Side-chain changes in a nanobody against a fungal TUDOR domain protein

The starting design was a nanobody (VHH) modelled against the hypervirulence associated protein TUDOR domain-containing protein from Dikarya, possibly a single domain of it. Every structure and outcome here was computed, and nothing was measured.

Target sequence: MPASDSKIEDKHGEPINVGDTVAMKSHGGRQYGEVVDLLTTKEQTDEVGAKNPPKVLYDTQTGHRVWHNPGALVHGTDPTK

Starting design: QVQLQESGGGLVQPGGSLRLSCAASGRILSYYQESWFRQAPGKEREFVATADLGSGRAFYADSVQGRFTVSRDNAKNTVYLQMNSLKPEDTAVYYCAIGRPGEYGPEYQYWGQGTQVTVSS

Backbone model:
Amino acid sequence: MPASDSKIEDKHGEPINVGDTVAMKSHGGRQYGEVVDLLTTKEQTDEVGAKNPPKVLYDTQTGHRVWHNPGALVHGTDPTK
Amino acid sequence: QVQLQESGGGLVQPGGSLRLSCAASGRILSYYQESWFRQAPGKEREFVATADLGSGRAFYADSVQGRFTVSRDNAKNTVYLQMNSLKPEDTAVYYCAIGRPGEYGPEYQYWGQGTQVTVSS
Repeated sequence: MPASDSKIEDKHGEPINVGDTVAMKSHGGRQYGEVVDLLTTKEQTDEVGAKNPPKVLYDTQTGHRVWHNPGALVHGTDPTK
Repeated sequence: QVQLQESGGGLVQPGGSLRLSCAASGRILSYYQESWFRQAPGKEREFVATADLGSGRAFYADSVQGRFTVSRDNAKNTVYLQMNSLKPEDTAVYYCAIGRPGEYGPEYQYWGQGTQVTVSS
């Protein structure tokens, strides 16, 4: 039984919570910002056009609301760390 | 389906103030991002500000930072844009829009009709 899918963790195994700052490498740069919600159900991910839960919904430093897989993120603003 | 209606535009002297409203009707989309854009004659539409529905943070274009303030009345499903210290360069049609979050940024699917703001002596 996959018990770990009830736990939303970043690339390093650190739990992700609403209000955390997370970062990811993107095309030619980085995206970082504050977590708004954790999308853990198919209904939630369908609302934003994502296919598979879970997704982390966050607001980037440029004012864009985006989503990505938890394992693609690190805490902080520097995705190389 | 969401419908957006802007109001509050008009003619104002430089240094003056206006408050724009964007009333949303129809189904509320809980994760979608509401933003203000503007388009001056002969220019491309540009981002002005975004109202943050989740984190309590608003974001502003550099050209309006410190002069414009976004606020929200959740009971009325209305977002406001308070525009202070207006300059002739702020002259444009102002639009509100609602966008679905994506991998690289929101996809703006719903737009209001626009309201004209003219800053002139």

Numbering is sequential along each chain, not an antibody scheme. In CDR1, S30 hydrogen-bonded to target E47, Y31 lay among target D37, L39, Q44, E47, V48 and L57, and Q33 reached the target backbone. In CDR2, R57 paired with target E34 and F59 rested on target T62 and G63. CDR3 ran along the target strand from H64 to H68, making backbone hydrogen bonds. This design was the first reference, the running best on which each step was built and judged.

Step 1, L29I+Y32D, was predicted to be deleterious. I29 packed more closely on target E47, but D32 no longer grazed it, and S30's backbone bond and Y31's packing there disappeared. A new carboxylate near that glutamate may have been unfavorable, though neither change was isolated.

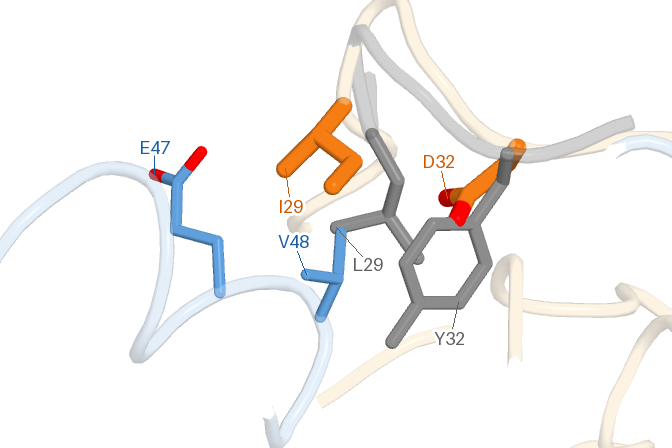
L29I+Y32D beside target E47 and V48, with old side chains gray, new ones orange and target residues blue. These views use one predicted model apiece and draw its polar contacts as dashes; some don't hold up in repeat predictions, and the text doesn't count them.

Step 2 combined L53D+F59L, and the prediction was deleterious. D53 gained a salt bridge to target R65, while L59 lost the ring's packing on target T62 and G63. A flat aromatic face probably covers a glycine better than a branched leucine does.

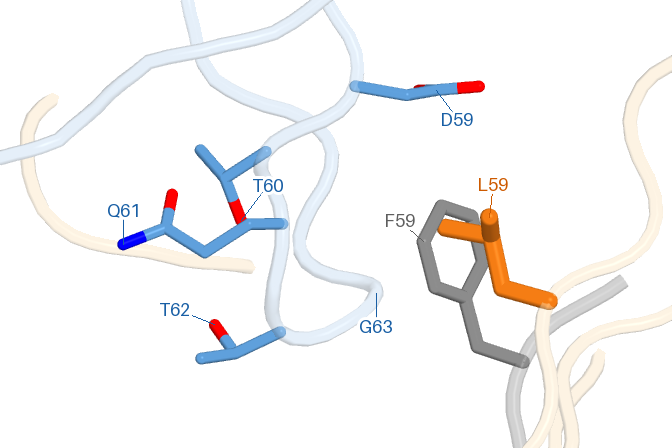
F59L near target T62 and G63.

In step 3, R100T+Y104H was predicted to be deleterious. The short T100 no longer reached target V48, and H104 only brushed target H64 and V66. Contacts with target E47 also shifted from S30 and Y31 toward R27 and L29, leaving the cause unclear.

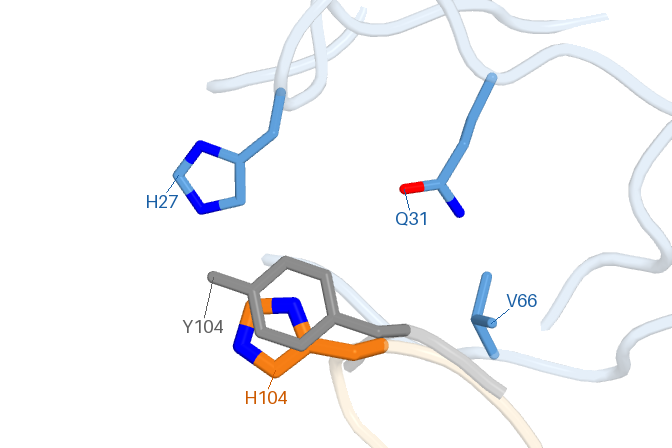
Y104H with target H27, Q31 and V66.

Q33Y, step 4, gave a deleterious prediction. Glutamine had hydrogen-bonded to the backbone of target G63 and R65, whereas tyrosine merely leaned on R65. This suggested that the exposed backbone needed a well-placed polar partner more than extra bulk.

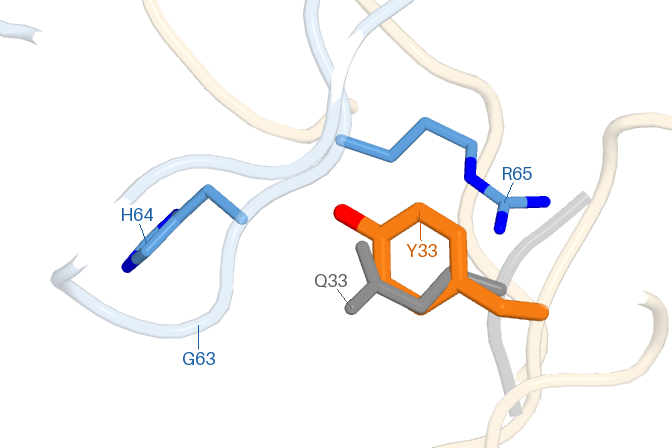
Q33Y against target G63, H64 and R65.

Step 5, R100L+E103Y, was predicted to be deleterious. Y103 kept the glutamate's contacts and added packing on target H68. However, L100 only skimmed target E47 and V48, and S30 lost its backbone bond to that E47. These losses may have outweighed the added aromatic contact.

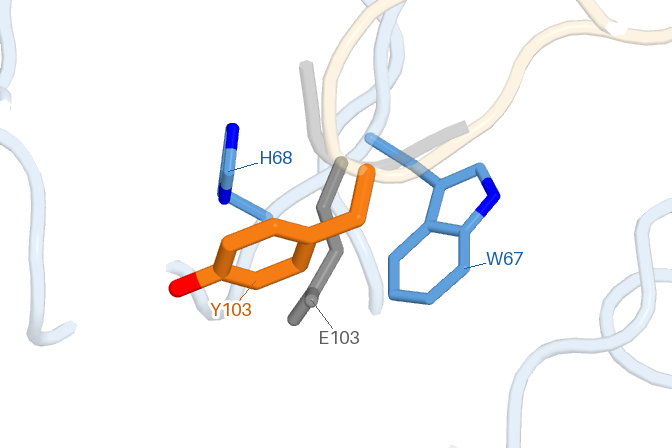
E103Y beside target W67 and H68.

For step 6, S30T+Y31P, the prediction was neutral, and the reference stayed. T30 gave up the hydrogen bonds to target E47, and P31 retained only packing on target V48 from tyrosine's broad network. L29 settled against target E47, but the contacts did not explain why so much loss was tolerated.

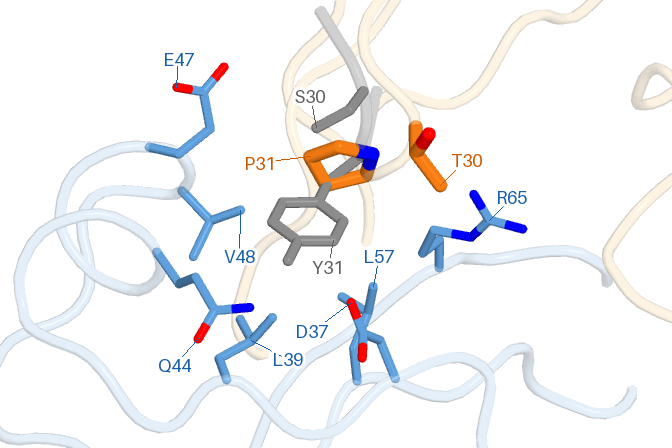
S30T+Y31P among target D37, Q44, E47, V48 and R65.

Step 7 introduced Q33E+R100F, predicted to be strongly deleterious. The nanobody could no longer be placed reliably on the target. Glutamate cannot donate hydrogen bonds to backbone carbonyls as glutamine can, a plausible cause, but the ring replacing R100 could also have contributed.

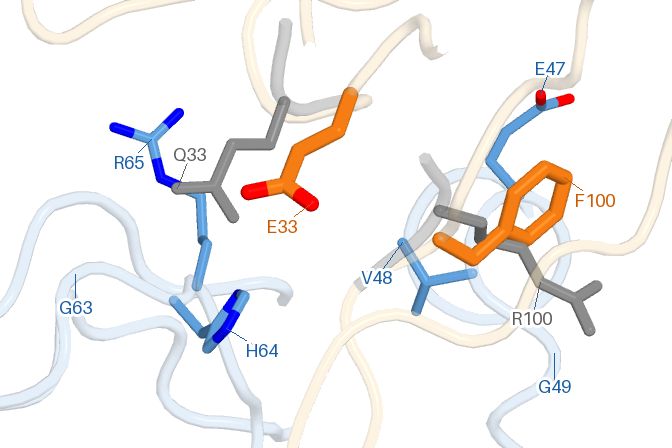
Q33E+R100F with target V48, G49, G63 and R65.

R57N in step 8 was predicted to be neutral and was not kept. The salt bridge to target E34 vanished, while R100 gained packing on target G49. The bridge apparently added little here, as is common for exposed ion pairs.

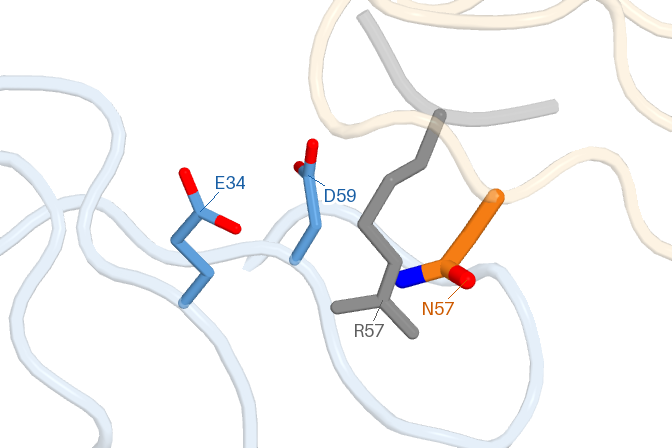
R57N near target E34 and D59.

Step 9, Y104E, was predicted to be beneficial and became the reference. Tyrosine had sat loosely by target H27, Q31, H64 and V66, whereas E104 hydrogen-bonded to H64 through its own backbone. The gain may therefore have come from better seating of the loop rather than charge pairing.

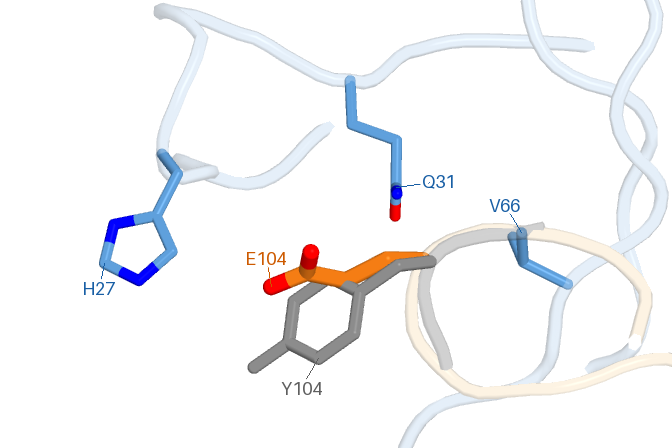
Y104E with target H27, Q31 and V66.

With G102P, step 10 gave a strongly deleterious prediction. Proline preserved the backbone pairing with target W67 and packed on target V66, and E103 gained a bond to target H68. Yet S30, Y31 and Y32 lost hydrogen bonds that they made to target E47 in the new reference. Replacing flexible glycine with a rigid ring may have shifted the whole nanobody.

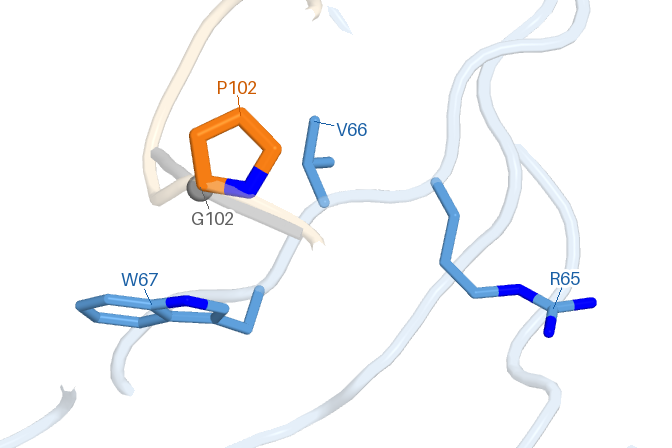
G102P along target R65, V66 and W67.

Step 11, Y32S+F59L, was predicted to be strongly deleterious. Serine lost tyrosine's packing on target E47 and its bond to that residue's backbone, while L59 only grazed target T62, G63 and H64. Y31 also lost bonds to target Q44 and E47. New contacts from R27 and S30 to that glutamate apparently could not replace the aromatic rings.

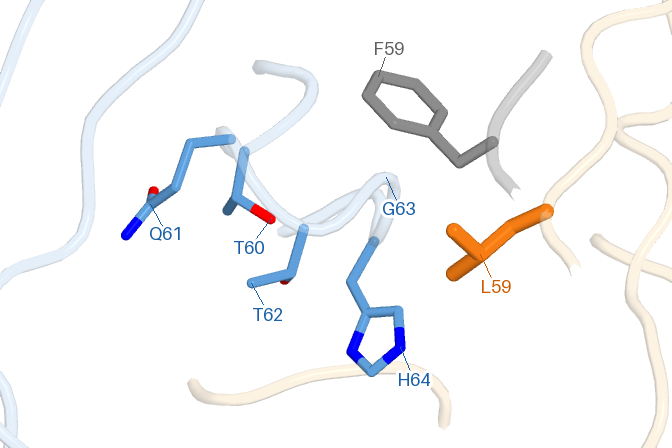
F59L beside target T62, G63 and H64.

The prediction for step 12, L29A+E103D, was deleterious. A29 packed on target E47, but Y31 lost its backbone bond there. D103 kept a backbone bond to target H68 while losing the one to target Q31 and the packing on target W67 and H68. Aspartate was perhaps too short to lie across those rings.

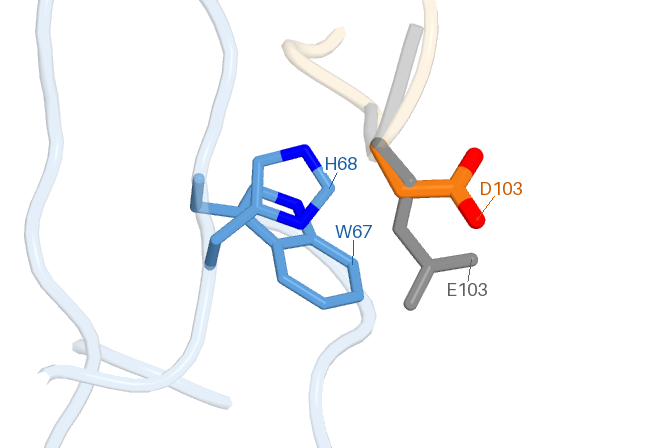
E103D beside target W67 and H68.

Step 13 reversed a charge with D52K, predicted to be neutral and not kept. Aspartate had bridged to target R65 while sitting close to the like-charged target D59. Lysine instead packed on target D59 and G63 and bonded to the G63 backbone. With both charges nearby on the target, either sign was probably a compromise.

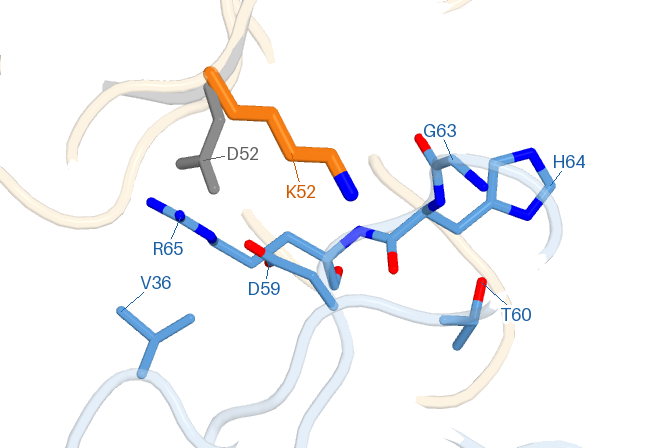
D52K among target D59, G63 and R65.

S30T+D52F, step 14 in no way preceding it, belongs after the following change.

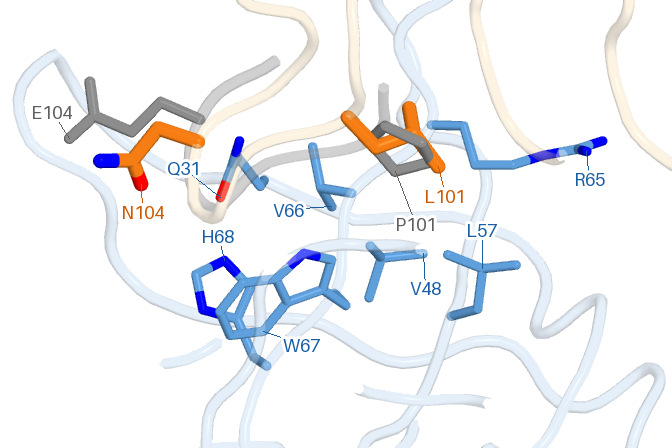
P101L+E104N with target V48, L57, R65 and W67.

That change, step 14, was P101L+E104N, and it was predicted to be strongly deleterious. No dependable arrangement of the complex emerged. Proline had fitted against target V48, L57 and R65, and E104 had bonded to target H64. Losing proline's compact shape may have unseated CDR3, though the changes were not separated.

In step 15, S30T+D52F was predicted to be beneficial, and both changes entered the reference. F52 traded the salt bridge and charge repulsion for packing across target D59, G63, H64 and R65. L53 gained a backbone bond to target R65, and R57 a salt bridge to target D59. T30 kept only the backbone bond to target E47. An uncharged ring plausibly suited this mixed-charge patch, but was never tried alone.

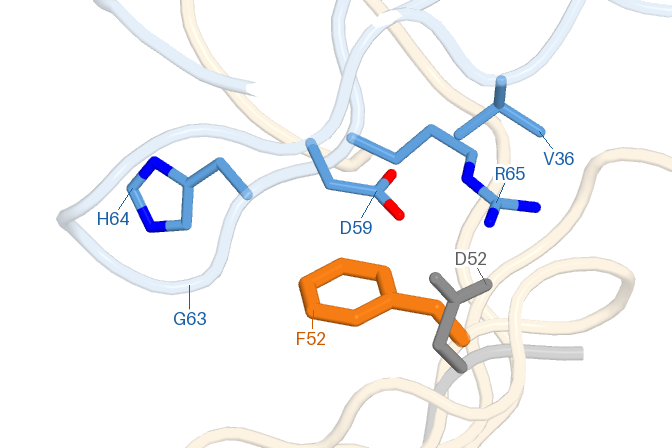
D52F among target D59, G63, H64 and R65.

Step 16, P101Y+E103M, drew a strongly deleterious prediction. M103 reproduced glutamate's contacts, but Y101 lost packing on target V48. Y31 swapped its backbone bond from target R65 to target E47, and Y32 and Q33 lost bonds to the backbone of target E47 and G63, respectively. The larger ring may have displaced CDR1.

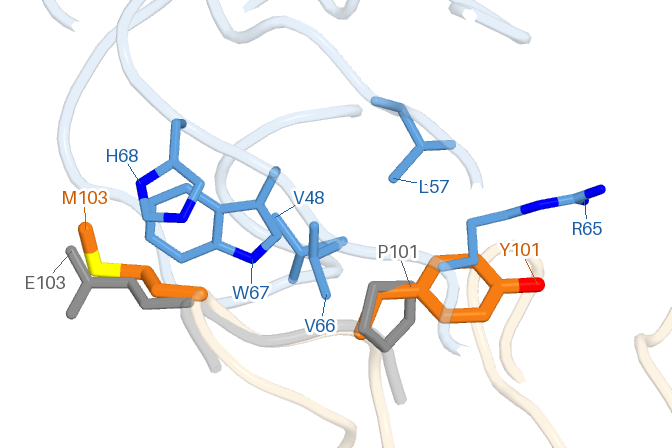
P101Y+E103M with target V48, L57, W67 and H68.

Step 17, Y31R+S55T, was predicted to be beneficial and was carried forward. R31 formed salt bridges with target D37 and E47 while preserving packing on target L39 and L57. T55 exchanged a hydrogen bond to target D59 for packing on target V36. The backbones of T30 and Y32 now bonded to target R65, with T30 releasing target E47. Arginine's long stem and positive tip seemed to suit this acid-rimmed hydrophobic patch, although the credit belonged to the pair.

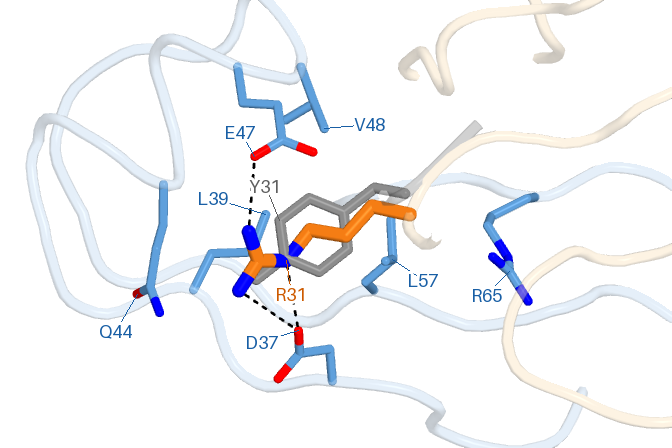
Y31R among target D37, L39, E47 and L57.

The best design carried S30T+Y31R+D52F+S55T+Y104E. It was predicted to be far better than the start, with a confidently modelled interface.

Final design: QVQLQESGGGLVQPGGSLRLSCAASGRILTRYQESWFRQAPGKEREFVATAFLGTGRAFYADSVQGRFTVSRDNAKNTVYLQMNSLKPEDTAVYYCAIGRPGEEGPEYQYWGQGTQVTVSS

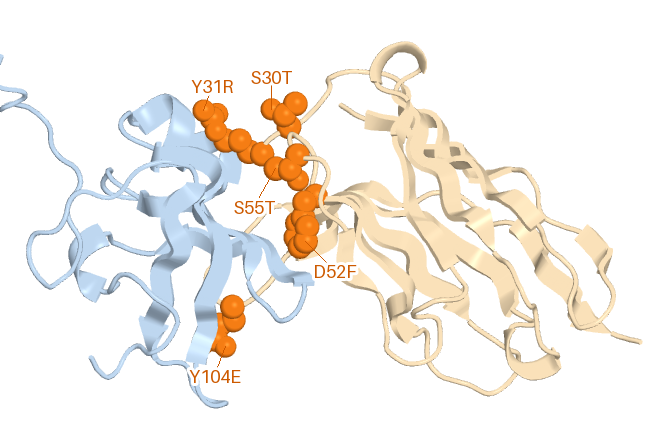
The final complex, target pale blue and binder pale orange, with side chains that differ from the start as orange spheres.

Overall, the predictions favored a binder that hydrogen-bonds along target G63 to H68 while holding the helix at target E47 and V48. In CDR1, that meant arginine at 31 between the target's acids, tyrosine at 32 and glutamine's amide at 33. In CDR2, they favored aromatic rings at 52 and 59 around target G63, with threonine at 55. In CDR3, they favored long side chains at 100 and 103, compact P101, flexible G102 and glutamate over tyrosine at 104. They argued against proline at 102 and tyrosine at 33, and, on the weaker evidence of paired changes, against enlarging 101, replacing R100, or shrinking 32, 59 or 103.